# Designing a minibinder against acylphosphatase

Target, acylphosphatase: MRRVDITVQGLVQGVGFRYHTRQEAMRLGVSGYVRNRPDGAVDIVAEGDDDAVQHLIAWAQQGPAAARVSQVDVVEQSPLGNFKRFSIES

Starting binder: DLPPLQMRLEPEGGGAEITITAKVEDPKEMVEAIRGLMNKNFKLKSVEYLSEHRVRATVLAKKGVSLNEIRKLQKKVAKEYREAKAKAAAQ

This is the structural model for those sequences.
């Protein structure tokens, strides 16, 4: 079990980032959530198997085709195991 | 069990900056352990001694280094951190 907080910088809002992040997380079996920040970044909280979380981080470096990702910050956290699914938060 | 560890990733293949903040009995010993993990893919960029028992090490992953290689380093650092904590507890 691994948990990370991901902040995605760039041209990443209004481009389907949250929708596609949820789709990718569901395919990988990762729980948590994604949200838009007021400053234009996208936050992702991801909890799951080590390899699954690693793949989601790799996906976030690219994002959907319309996105222009300039930086991805990843902070390792202790897992809590309290997410049942992956959701979009406002 | 892991120390607070942060990484800043460039767009795919562009490199990464990994910040390790460790609270340990002997920060200099922890830095030497981290230095021993450096290789052609990872360079120790800086070390900041924050207090008697706290240190921040910044490691640069060169361009082309994969996320899998970064994860391997993270796991080795976590091992060194656990050993440093266990050594202090056995004192």
């Amino acid at each position: 079990m691994r948990r990370v907080d991901i902040t995605v910088q760039g041209l990443v809002q209004g481009v389907g980032f949250r929708y596609h992040t949820r789709q990718e997380a569901m395919r990988l079996g990762v729980s948590g959530y994604v949200r838009n920040r007021p400053d234009g970044a996208v936050d992702i909280v991801a909890e799951g198997d080590d390899d699954a979380v690693q793949h989601l981080i790799a996906w976030a470096q690219q994002g959907p085709a319309a996105a222009r990702v300039s930086q991805v910050d990843v902070v390792e956290q202790s897992p809590l195991g309290n997410f049942k699914r992956f959701s979009i938060e406002s | 069990d892991l120390p607070p560890l942060q990484m800043r990733l460039e767009p795919e293949g562009g490199g990464a900056e990994i910040t390790i903040t460790a609270k340990v009995e002997d920060p200099k010993e922890m830095v030497e352990a981290i230095r021993g993990l450096m290789n052609k893919n990872f360079k120790l960029k800086s070390v900041e001694y924050l207090s008697e028992h706290r240190v921040r090490a910044t490691v640069l992953a060169k361009k082309g280094v994969s996320l899998n290689e970064i994860r391997k380093l993270q796991k080795k650092v976590a091992k060194e951190y656990r050993e440093a904590k266990a050594k202090a507890a056995a004192q």

All structures and effects on binding described here are computational predictions, not measurements.

## The paired strands and the helix beside them

With L2E/P11L in the binder, predicted association is favored over that of the starting design. Proline lacks a backbone NH, and binder P11 only rests against target S70, whereas L11 forms a backbone hydrogen bond with it, plausibly extending the pairing of binder strand 1 with the target. Loop position 2 makes no lasting contact either way. The pose also shifts, making and breaking other contacts, so neither substitution can take sole credit. This design becomes the reference, the best so far, on which the next is built.

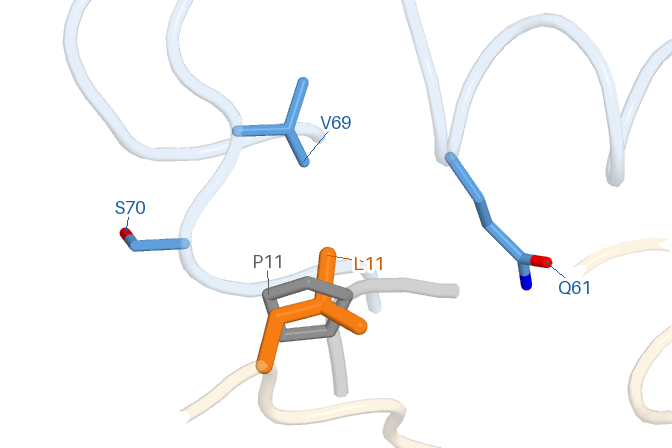
P11L near target Q61, V69 and S70, with the old side chain gray, the new one orange and target residues blue. The close-ups each come from a single predicted structure, whose polar contacts are dashed; the text follows the consensus of the predictions, so the two can differ.

Introducing K75T/R82D lowers predicted affinity. On binder helix 2, K75 forms a salt bridge with target D51, and R82 forms one with target D50. T75 only grazes target Q54, and D82 finds no stable partner. Losing the positive charges opposite this acidic pair probably explains the decline, and the reference stands.

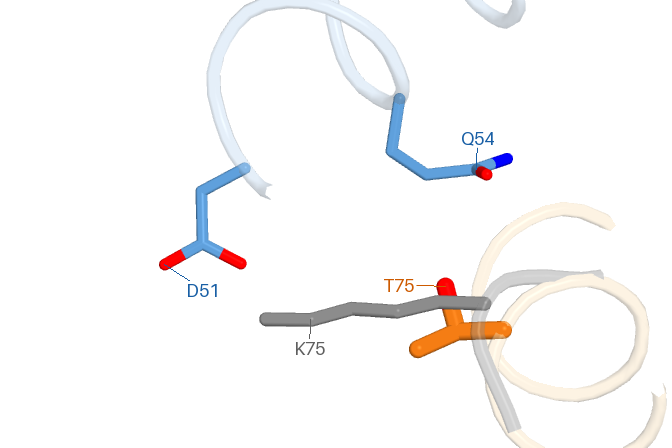
K75T beside target D51 and Q54.

For E10W/Q74M, computed binding is much weaker. Binder position 10 lies against target Q71 as either residue. On the helix, M74 trades the glutamine's hydrogen bond to target Q61 for packing against target V74, and binder L67 loses touch with target Q62. The missing polar bond may matter, though the bulky tryptophan could share the blame. Neither substitution is kept.

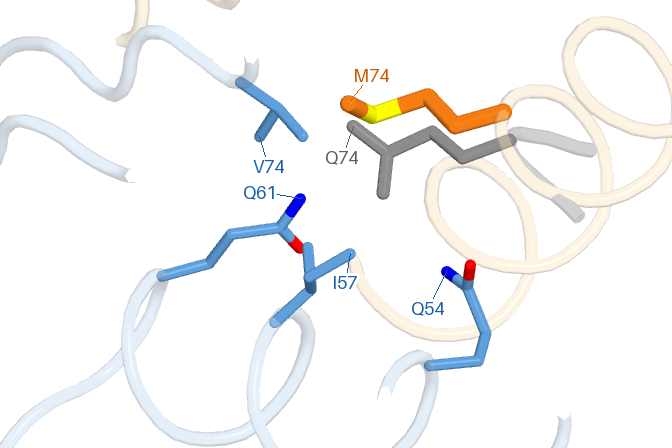
Q74M among target Q54, I57, Q61 and V74.

L9V/L67V yields a binder expected to grip less firmly than the reference. V9 preserves the backbone bond to target V72 and the contact with target Q61. Binder position 67 still meets target Q62 but exchanges Q61 for A58. The shorter valines may fill these spaces less well, and both are discarded.

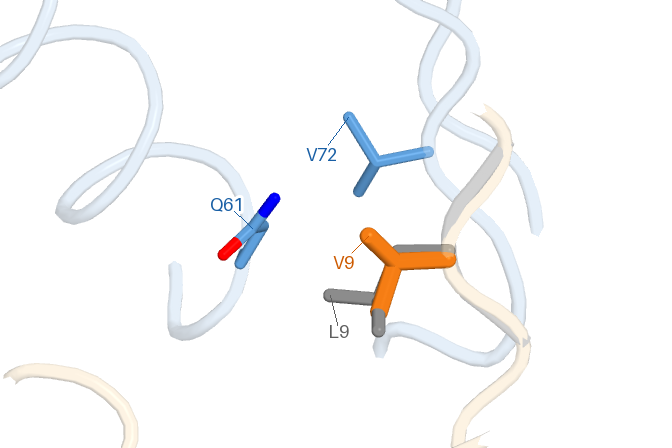
L9V next to target Q61 and V72.

The E80K variant's predicted engagement likely remains steady. Although binder position 80 belongs to helix 2, neither glutamate nor lysine there holds a contact with the target, which would explain why reversing the charge matters so little. The reference keeps E80.

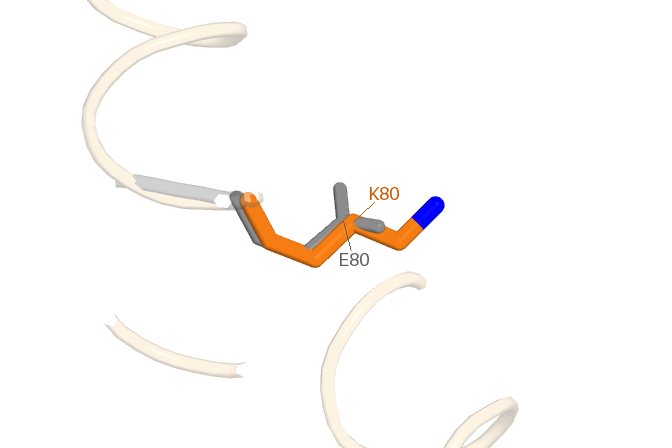
E80K, with no target residue near enough to draw.

## The middle of strand 1 and the later turns of helix 2

Modelled binding deteriorates sharply after R8Y. Binder R8 lies along target Q71 and D73 and forms a salt bridge with the latter, which neutral tyrosine cannot do. That loss is a reasonable suspect, but the variant cannot be placed reliably on the target, so its contacts are unknown. R8 stays.

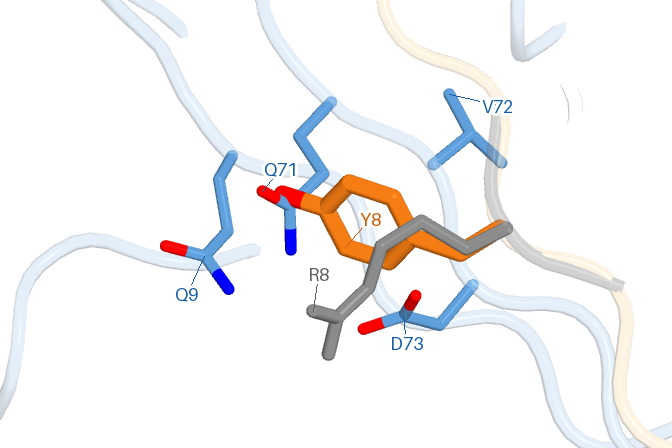
R8Y laid onto the earlier design's pose, near target Q71, V72 and D73.

For the binder carrying R82V, predicted association is strongly disfavored relative to the reference. Binder R82 pairs with target D50 while sitting close to the like-charged target R2; valine engages neither. This lone substitution suggests that the salt bridge is worth more than any relief from repulsion, and R82 is retained.

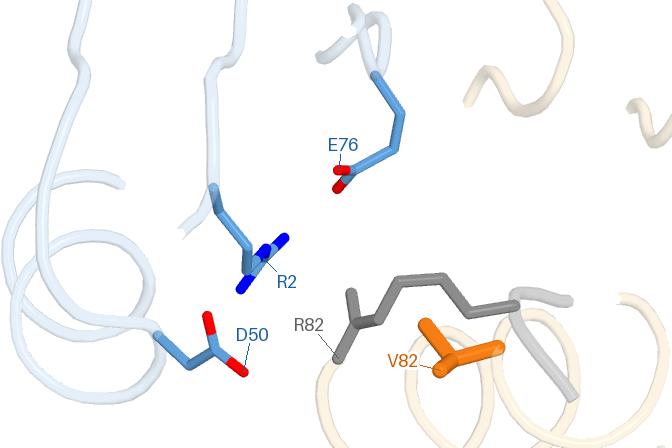
R82V with target R2, D50 and E76.

Introducing Q6V/M7S greatly lowers predicted affinity. In the reference, binder Q6 leans on target V75 and M7 bonds through its backbone to target V74. The variant has no dependable pose to compare. Serine can make the same backbone bond in principle, so the old contacts alone do not explain the drop. The pair is set aside.

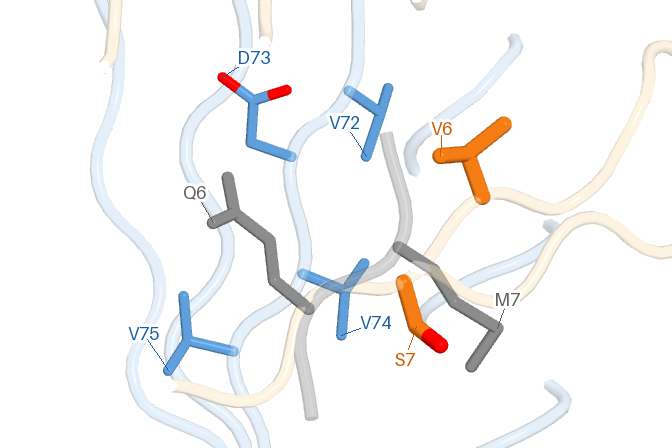
Q6V/M7S opposite target V72, D73, V74 and V75.

Computed binding for Q74A/A78G is much weaker. Alanine removes the amide through which binder Q74 hydrogen bonds to target Q61. Binder A78 only brushes target R2 and E76, but flexible glycine tends to destabilize helices. Either effect could contribute; with the variant's placement uncertain, neither can be confirmed. The reference is unchanged.

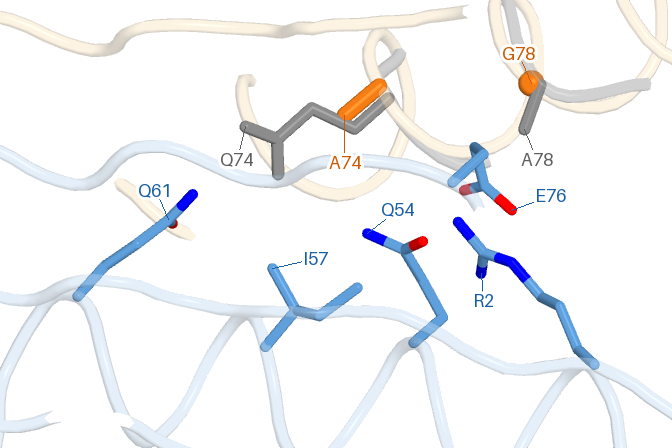
Q74A/A78G with target R2, Q54, Q61 and E76.

## The target's helix and its neighboring strands

L67Q/R71M yields a binder predicted to grip far more firmly than the reference. Binder L67 simply touches target Q61 and Q62, while Q67 hydrogen bonds to Q61 and still touches Q62. M71 covers the same target residues as R71: Q54, H55 and A58. The arginine's salt bridges from the starting design are already absent in the reference, so methionine may offer similar packing without the cost of partly burying a charge. Their separate contributions are unknown, and both substitutions enter the new reference.

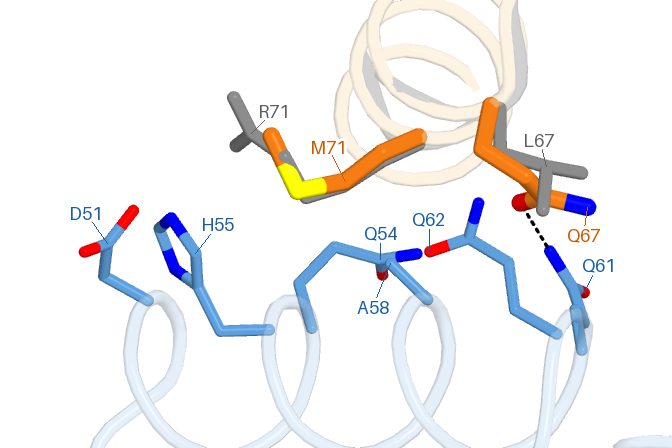
L67Q/R71M facing target Q54, H55, A58, Q61 and Q62.

The L9V/L11Y variant's modelled engagement likely fades a great deal. The backbone bonds to target V72 and S70 survive, but binder position 9 no longer packs against target Q61, nor position 11 against target V69 and S70. Binder Q67 gains a bond to the backbone of target Q61, while Q74 loses one to target Q54. Strand pairing alone appears insufficient without side chains that fit, and both leucines remain.

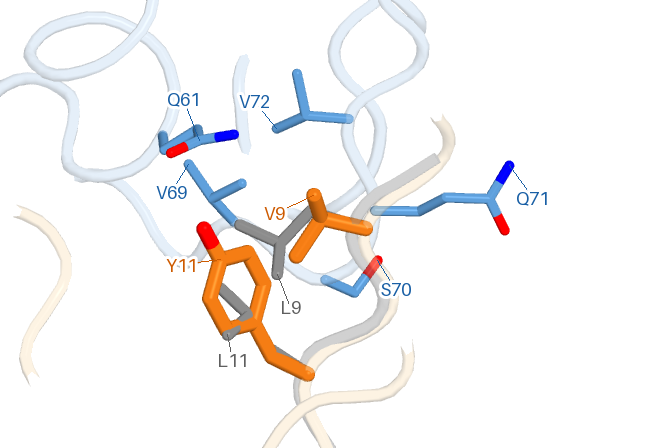
L9V/L11Y near target Q61, V69, S70 and V72.

Predicted binding improves after A78L. Where the binder's alanine scarcely reaches target R2 and E76, leucine settles against both. Charged residues have nonpolar stretches in their side chains, and the longer leucine probably takes advantage of these. A78L is carried into the new reference.

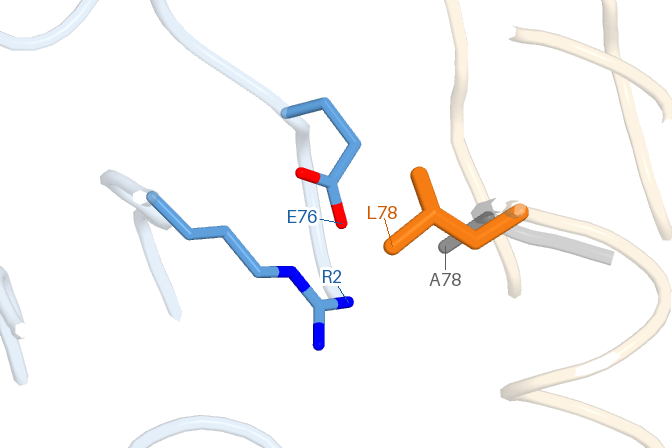
A78L beside target R2 and E76.

With R8P/Q74Y, predicted association is strongly disfavored relative to the reference. Proline removes the charge that pairs with target D73 and is poorly suited to a strand. Tyrosine replaces binder Q74, which now hydrogen bonds to both target Q54 and Q61, with a much larger ring. No trustworthy pose emerges, so both explanations remain inferences, and neither substitution is adopted.

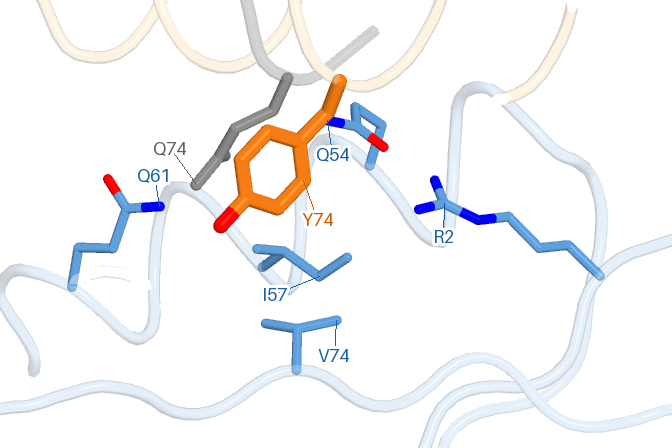
Q74Y among target Q54, I57, Q61 and V74.

## Along strand 1 and across to helix 2

Introducing P3L/M7W lowers expected affinity. Binder loop position 3 still touches target V75, and W7 keeps the backbone bond to target V74 while adding packing there. However, binder Q6 loses its hydrogen bond to target D73, and L78 loses contact with target E76. The large ring may disturb its neighbors, or the loop may miss proline's rigidity. The reference stands.

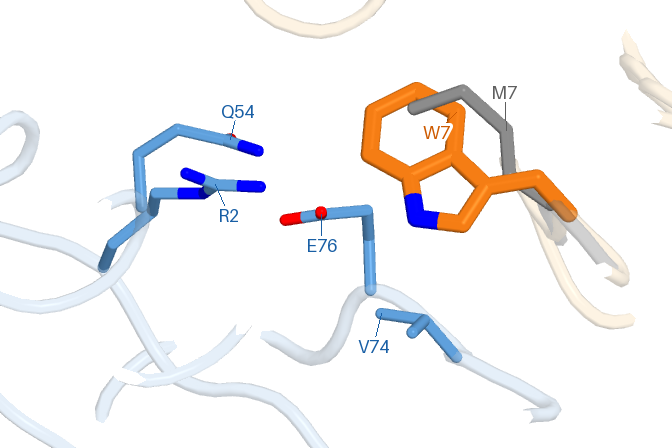
M7W with target R2, Q54, V74 and E76.

For M7R/R82E, computed binding is much weaker. Binder E82 would put a negative charge where arginine pairs with target D50, consistent with the earlier losses at this position. R7 adds a charge to the residue whose backbone bonds to target V74. The variant's pose is too uncertain to show what either does, and both are dropped.

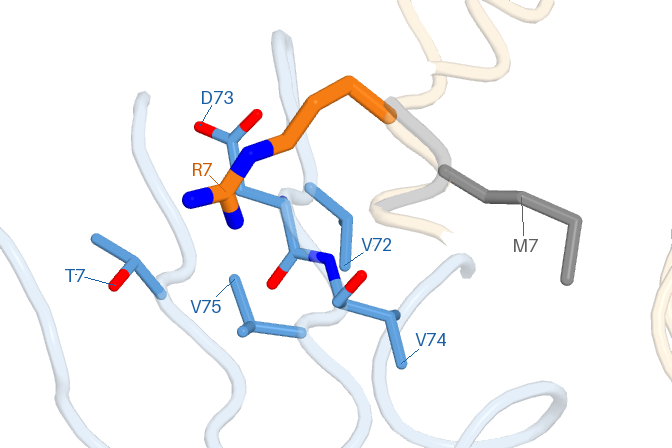
M7R laid onto the earlier design's pose, near target V72, D73, V74 and V75.

R8M/M71V yields a binder modelled to hold the target less firmly. M8 still lies along target Q71 and D73 but forms no salt bridge. V71 reaches target A58 and gives up Q54 and H55. Elsewhere, binder Q6 gains packing against target D73, and Q74 loses its bond to target Q54. Lost charge and shorter reach may both contribute, and the reference keeps R8 and M71.

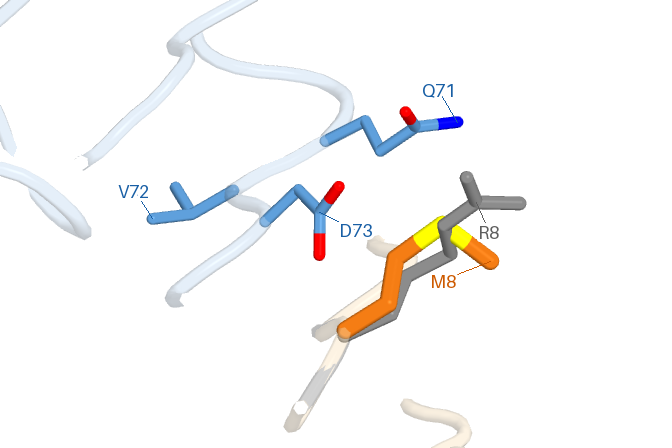
R8M beside target Q71, V72 and D73.

The L5F variant's predicted engagement likely holds steady. Leucine and phenylalanine at binder position 5 both make the backbone bond to target E76 and rest against it, so the ring seems to add nothing. L5 is retained.

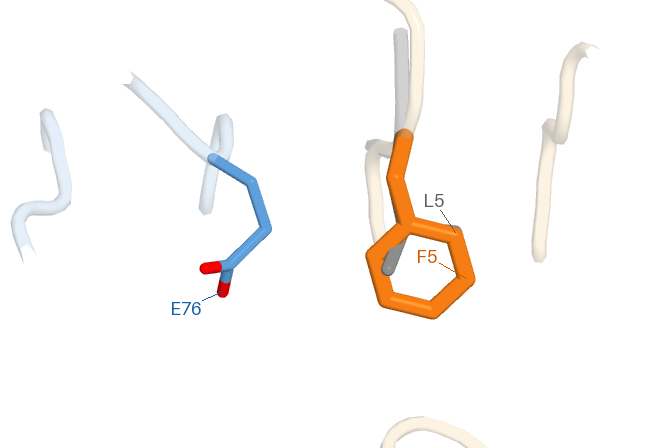
L5F next to target E76.

## The whole interface

The best design overall carries L2E/P11L/L67Q/R71M/A78L and is predicted to bind far better than the start, with a confidently modelled interface.

Final binder: DEPPLQMRLELEGGGAEITITAKVEDPKEMVEAIRGLMNKNFKLKSVEYLSEHRVRATVLAKKGVSQNEIMKLQKKVLKEYREAKAKAAAQ

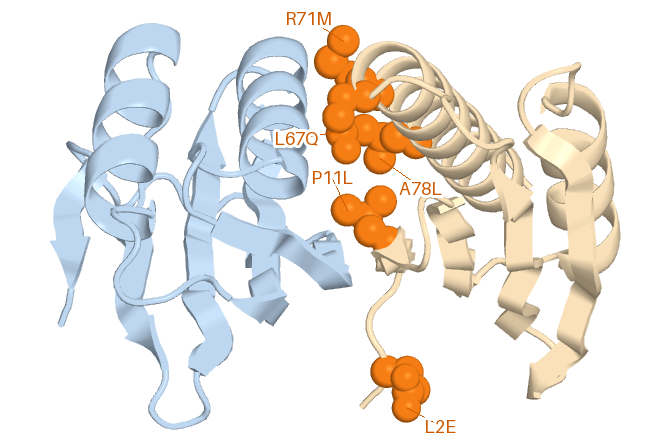
The final complex, with the target pale blue, the binder pale orange and side chains that differ from the start as orange spheres.

The predictions favor a binder strand whose positions 5, 7, 9 and 11 pair through the backbone with target E76, V74, V72 and S70. Leucines at binder positions 9 and 11 supply packing, and R8 supplies a positive charge opposite target D73. Position 5 accepts leucine or phenylalanine.

On binder helix 2, they favor glutamines at 67 and 74 for hydrogen bonds to the target's helix, methionine at 71 to lie along it, and leucine at 78 to reach target R2 and E76. Positive side chains at binder positions 75 and 82 complement target D51 and D50. Single substitutions support R8, L78 and R82 directly; the other preferences rest on paired changes and are less certain.

The predictions argue against removing those salt bridges or shortening side chains that pack against the target. More tentatively, they disfavor large aromatic rings at binder positions 7, 10, 11 and 74, proline within the pairing strand, and glycine in the helix.